A protein surface that mixes acidic and greasy side chains poses a double problem: a binder must cover the hydrophobic groups while giving polar partners to any carboxylates it takes out of water. Here a nanobody faces such a site on the ribosomal processing cysteine protease Prp from Bacillota. Nothing has been assayed; all structures and effects on binding are a model's predictions.

Target sequence: MVKVKVERSHKEIVTIKIFDHAGYADAGQDLVCAGVSSISVGMMNALDLLVPETCIFQLKEAYVEIKTKQSNEKTLLLLEGMLVQLKTLQESYSSYITINDQEV

Starting nanobody: QVQLVESGGGVVQPGRSLRLSCAASGFNSDIRWIGWYRQAPGKQRELVARIDLLLDTINYADSVKGRFTISRDNSKNTMYLQMNSLKPEDTAVYYCAARNRIGGEKIYTYWGQGTQVTVSS

Computed backbone of the complex, before any changes:
Amino acid sequence: MVKVKVERSHKEIVTIKIFDHAGYADAGQDLVCAGVSSISVGMMNALDLLVPETCIFQLKEAYVEIKTKQSNEKTLLLLEGMLVQLKTLQESYSSYITINDQEV
Amino acid sequence: QVQLVESGGGVVQPGRSLRLSCAASGFNSDIRWIGWYRQAPGKQRELVARIDLLLDTINYADSVKGRFTISRDNSKNTMYLQMNSLKPEDTAVYYCAARNRIGGEKIYTYWGQGTQVTVSS
Repeated sequence: MVKVKVERSHKEIVTIKIFDHAGYADAGQDLVCAGVSSISVGMMNALDLLVPETCIFQLKEAYVEIKTKQSNEKTLLLLEGMLVQLKTLQESYSSYITINDQEV
Repeated sequence: QVQLVESGGGVVQPGRSLRLSCAASGFNSDIRWIGWYRQAPGKQRELVARIDLLLDTINYADSVKGRFTISRDNSKNTMYLQMNSLKPEDTAVYYCAARNRIGGEKIYTYWGQGTQVTVSS
């Protein structure tokens, strides 16, 4: 199951973590993992190009972390958009994706 | 292998100009942006200007907008930073940088060795 953890401060996203495997199918054929990866990789590149120097990224096996270092309106809008995409994918694969969104 | 070599640094008086050059080699289709960073003594390295190779957009730090211009000449594999109206606060080591697209295994930022710019009051 893919786990999405969203952390907020004063209602603003400060961290998105995405980790673990969906377990939908074998590696290389897992449509849920492909969907999550498409959203996360695409959004990290969008943040890097459209709002440079506002986020920190960490990538490793079955783990993605996006953390804000300087928050602005455009960066927060892109991060909310990322969350909408993940929730939209979750609607189609609810047994394979969990999303926890909390104030910290 | 991506390699970046800066040149054109020096000592100048306030209000004068310098042009930095960055000779680049080993670029491939995975390079997503190129640009200039600087680090003053005792400070963190900061973005000065960068060219996005996917969107063909240019970003400048607020402190240099209107004074600095980034450009490149693909025929020479060279990037430039034209620095006008220099101020003592522009004193730093200037680094040419490039980064691959985010994805695959790791995020890689490639750095040159730096060139010193000193603006003496």

Each variant is built on the reference, the best design so far, and compared with it. Mutations are always in the binder.

## Variant 1: R50F and R99N

The binder's Arg50, in CDR2, and Arg99, in CDR3, both form salt bridges with Asp48 on a target helix. Arg50 also hydrogen-bonds to that residue's backbone and rests against target Pro52.

Judged against the reference, this variant's predicted hold is far looser. No reliable pose emerges. Removing both positive partners of Asp48 is a plausible cause.

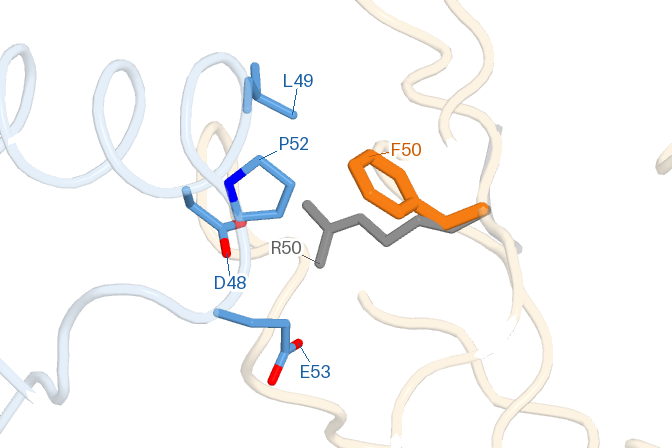
R50F, laid onto the earlier pose near target Asp48 and Pro52, with the old side chain gray, the new one orange and target residues blue. Each close-up shows one of several predicted models, with close polar atoms joined by dashes; the description keeps to bonds found in a majority of the models.

## Variant 2: R101K and I107L

In CDR3, Arg101 only grazes target Asn45, while Ile107 lies against the target's strand residues Phe57 and Leu59.

The modelled grip neither tightens nor loosens, so the reference stays. Lys101 remains peripheral, and Leu107 keeps only Phe57. Both positions seem to tolerate a similar side chain.

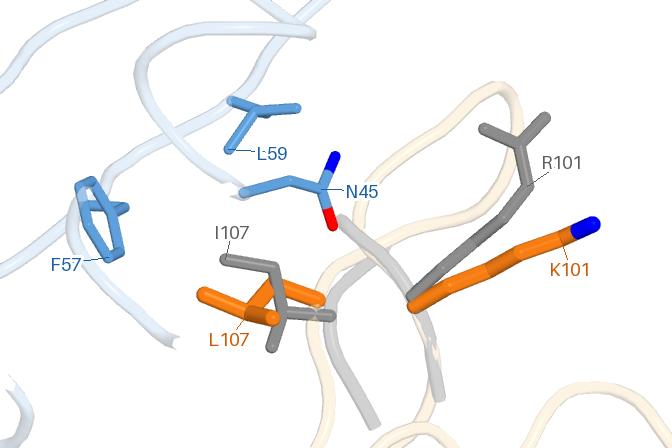
R101K and I107L with target Asn45, Phe57 and Leu59.

## Variant 3: R50M and I102V

Arg50 engages target Asp48 and Pro52. Ile102, in CDR3, nestles among target Met44, Asp48, Phe57 and Leu59, its backbone hydrogen-bonded to Asn45.

The mutations leave the computed hold far looser, with no dependable pose. Methionine lacks arginine's charge and valine is smaller than isoleucine; either could contribute.

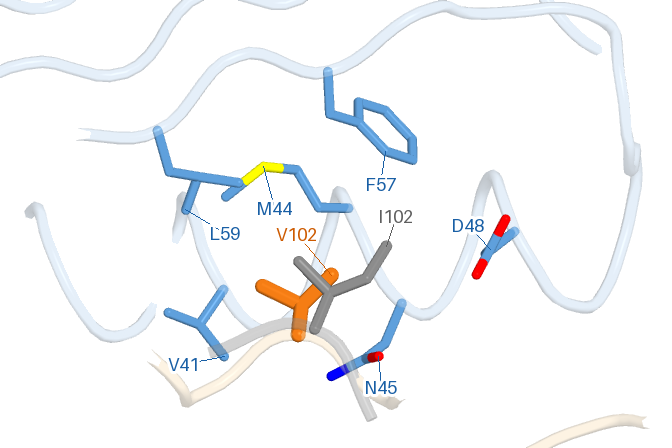
I102V among target Met44, Asp48, Phe57 and Leu59.

## Variant 4: D52N

Asp52, in CDR2, sits against the target's helical Leu49.

This variant should bind more tightly than the reference, and replaces it. Asn52 keeps the contact, and binder Trp33 now packs against Leu49 too. A neutral amide is probably cheaper to bury beside a leucine than a carboxylate, especially near an acidic patch.

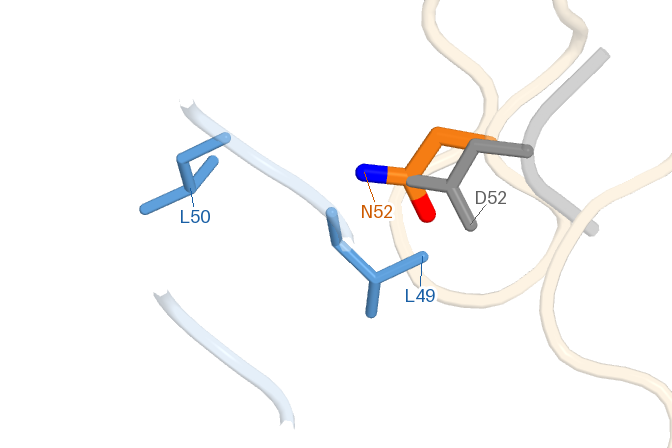
D52N beside target Leu49 and Leu50.

## Variant 5: R50M and R99N

Both arginines again start out paired with target Asp48.

Against the reference, the predicted hold is far weaker, and the model cannot place the binder with confidence. Methionine offers much of arginine's length, but neither new residue can balance a negative charge, which likely matters here.

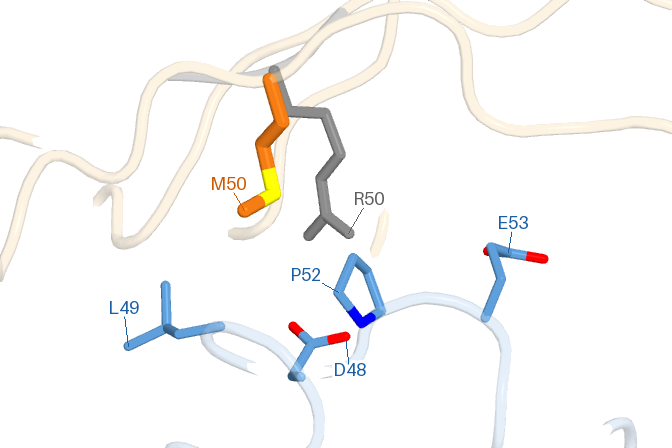
R50M near target Asp48 and Pro52.

## Variant 6: I107M

Ile107 spans target Phe57 and Leu59.

The computed grip stays about the same, and isoleucine is retained. Met107, like leucine earlier, packs only against Phe57, suggesting that this position's contact with Leu59 adds little.

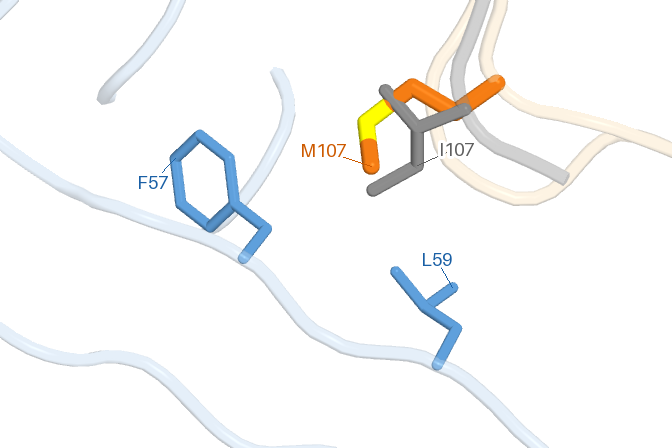
I107M with target Phe57 and Leu59.

## Variant 7: R50S and L54N

In CDR2, Arg50 bonds to target Asp48, and Leu54 covers target Leu49.

These mutations leave the predicted hold far looser, without a trustworthy pose. Small polar residues replace both a charge and a hydrophobic surface, and this variant cannot separate the costs.

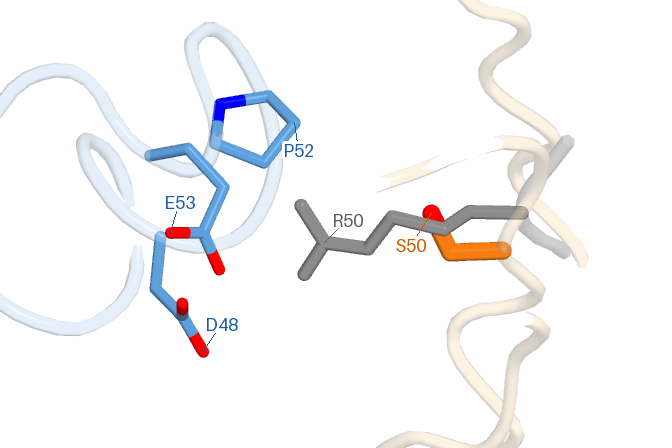
R50S near target Asp48, Pro52 and Glu53.

## Variant 8: N52S and I102V

Asn52 leans on target Leu49, and Ile102 reaches target Met44, Asp48, Phe57 and Leu59.

The variant is expected to bind less tightly than the reference. Ser52 hardly reaches Leu49, and Val102 loses Leu59 while keeping its other contacts. Binder Leu55 gains packing against target Leu49 and Leu50, apparently too little to offset one or both shortened side chains.

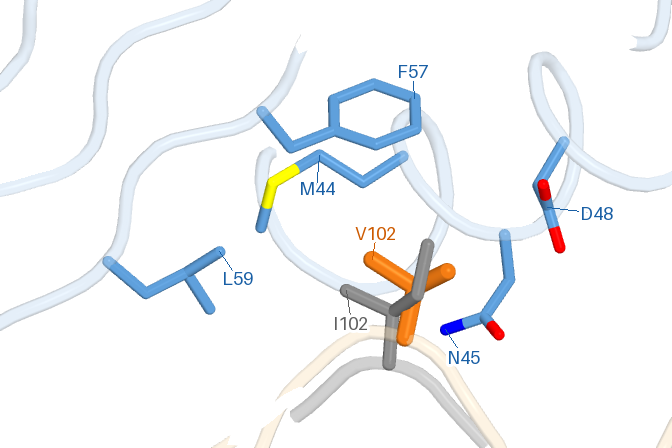
I102V with target Met44, Phe57 and Leu59.

## Variant 9: R50S

Arg50, partner to target Asp48 and Pro52, now changes alone.

Compared with the reference, the modelled hold is looser. Ser50 makes no lasting contact, and binder Trp33 loses its hydrogen bond to Asp48. The arginine may therefore support neighbouring interactions as well as making its own.

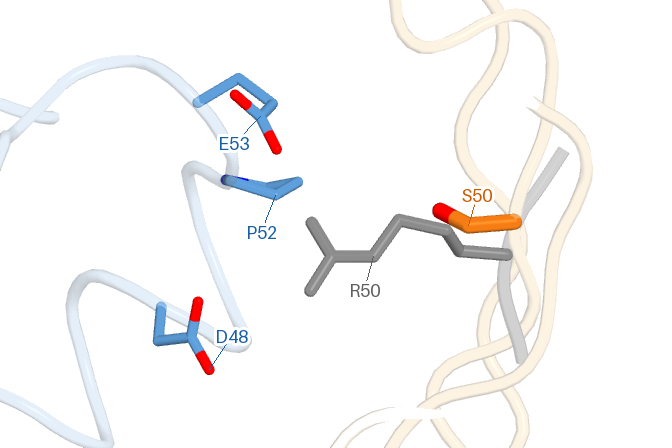
R50S with target Asp48, Pro52 and Glu53.

## Variant 10: G104L

Gly104, in CDR3, has no side chain and merely brushes target Leu59.

The predicted grip tightens, making this the reference. Leu104 reaches Ser37 and Val41 on the target's helical surface. Burying this extra area probably outweighs the accompanying loss of contact between binder Ile102 and Leu59.

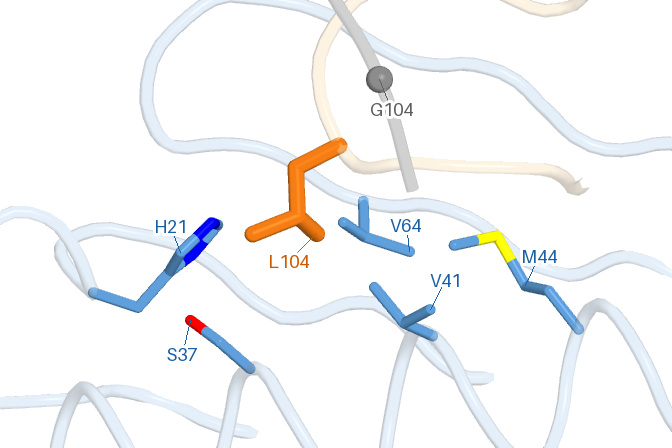
G104L, with the old binder laid onto the new pose, near target Ser37 and Val41.

## Variant 11: E105K and K106E

These CDR3 neighbours, each in slight contact with target Leu59, exchange charges.

The swap leaves the computed hold looser. Yet Lys105 gains a salt bridge to target Glu61, Glu106 still skims Leu59, and binder Ile102 adds packing against target Asn45. The contacts do not explain the decline.

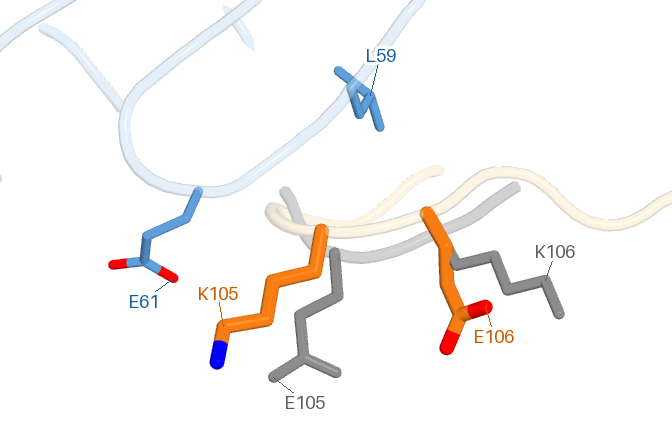
E105K and K106E with target Leu59 and Glu61.

## Variant 12: R50S

Serine again replaces the arginine that engages target Asp48 and Pro52, now with Leu104 in the binder.

This variant is predicted to bind far less tightly than the reference. Ser50 only grazes Pro52, and binder Arg32 leaves target Leu49, although framework Leu47 gains contact with target Glu53. The larger penalty suggests that a mutation's cost depends on the surrounding sequence.

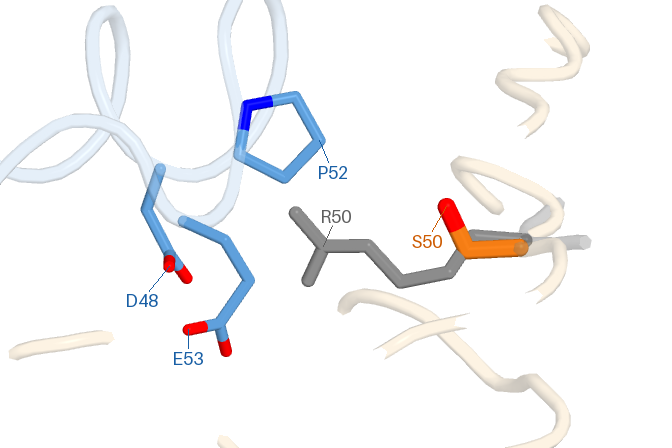
R50S beside target Asp48, Pro52 and Glu53.

## Variant 13: N59F and G103T

The binder's Asn59, in CDR2, meets Pro52 in a target loop. Gly103, in CDR3, lightly touches target Val41, Met44 and Leu59.

Judged against the reference, the predicted hold is firmer, and both mutations carry forward. Phe59 stays on Pro52, Thr103 brushes Val41 and Leu59, and binder Leu47 gains packing against target Glu53. Aromatic rings pair well with proline, and threonine may stiffen CDR3, but neither mutation can be credited alone.

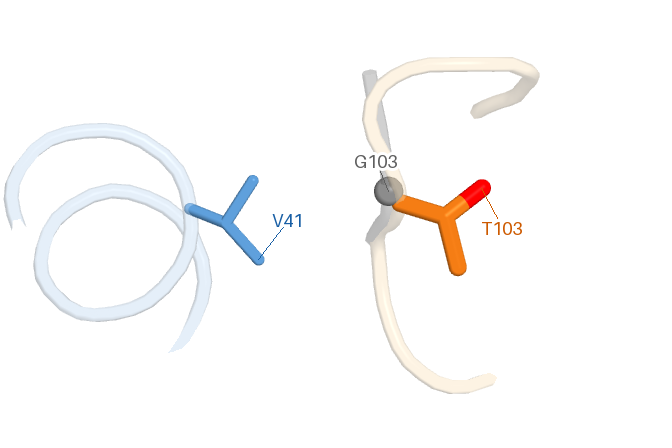
G103T beside target Val41.

## Variant 14: W33N

Trp33, in CDR1, hydrogen-bonds to target Asp48 and lies against Leu49.

The modelled grip loosens sharply. Asn33 preserves the hydrogen bond but loses the packing, which implies that the broad indole ring supplies much of this position's value.

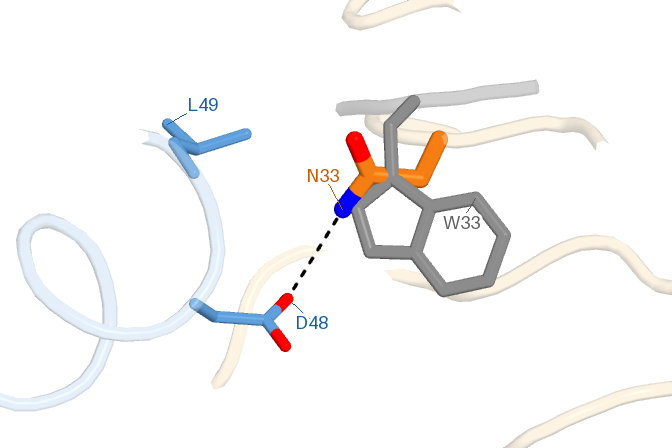
W33N with target Asp48 and Leu49.

## Variant 15: R50V

In this reference, Arg50 touches target Pro52 and hydrogen-bonds to the Asp48 backbone, without the salt bridge.

R50V leaves the predicted hold looser. Val50 finds no stable contact, and binder Arg32 and Arg99 lose packing against target Leu49 and Asp48, respectively. Arginine's reach and hydrogen bonding thus appear useful even without an ion pair.

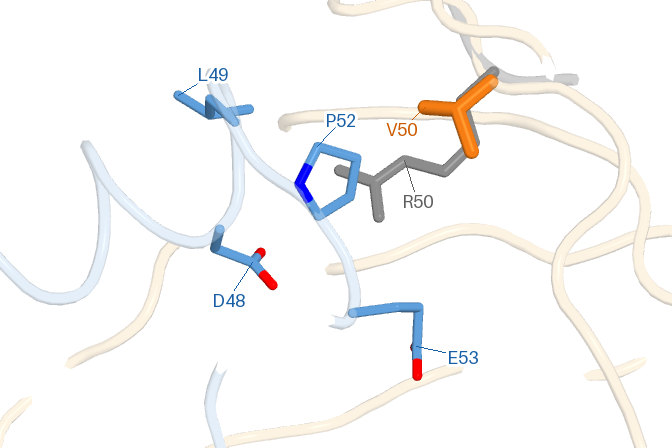
R50V near target Asp48, Leu49 and Pro52.

## Variant 16: R32L and K106E

Arg32, in CDR1, rests on target Leu49, while Lys106 skims target Leu59.

The variant is expected to bind less tightly than the reference. Both contacts persist, and binder Ile102 adds packing against target Asn45, so the contacts offer no explanation. K106E also appears in the unfavorable charge swap, making it a suspect, though it is never tested alone.

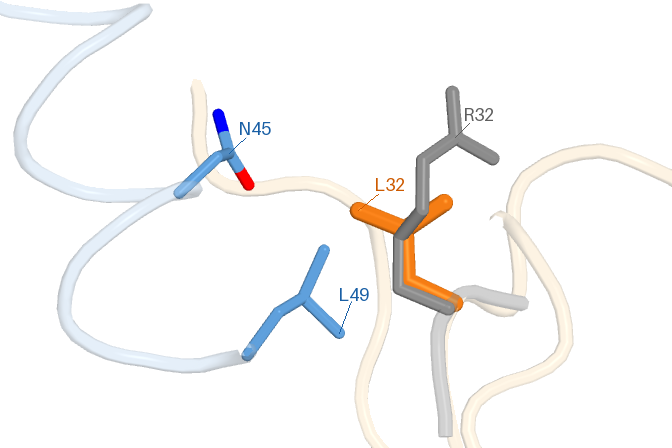
R32L with target Asn45 and Leu49.

## What the target asks of a binder

The best design is variant 13, carrying D52N, N59F, G103T and G104L. It is predicted to bind far better than the start, with a confidently modelled interface.

Final nanobody: QVQLVESGGGVVQPGRSLRLSCAASGFNSDIRWIGWYRQAPGKQRELVARINLLLDTIFYADSVKGRFTISRDNSKNTMYLQMNSLKPEDTAVYYCAARNRITLEKIYTYWGQGTQVTVSS

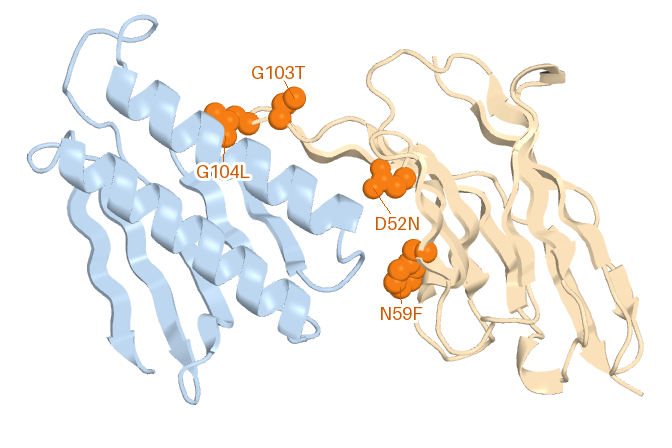
The final complex, with the target pale blue, the binder pale orange and side chains that differ from the start as orange spheres.

The predictions favor surrounding target Asp48 with large hydrogen-bond donors: Arg50 for its backbone, Arg99 for its charge, and Trp33, whose ring also covers target Leu49. Beside that leucine, binder position 52 prefers neutral asparagine to aspartate, with Arg32 and Leu54 completing the packing. The target's Pro52 and Glu53 loop meets binder Phe59 and framework Tyr37 and Leu47.

In CDR3, the predictions favor hydrophobic side chains: Ile102 against target Met44 and Phe57, Leu104 against Ser37 and Val41, and isoleucine, leucine or methionine at 107 against Phe57.

They argue against replacing Arg50 or shrinking Trp33 and, less certainly, against shortening positions 52 and 102 together or placing glutamate at 106.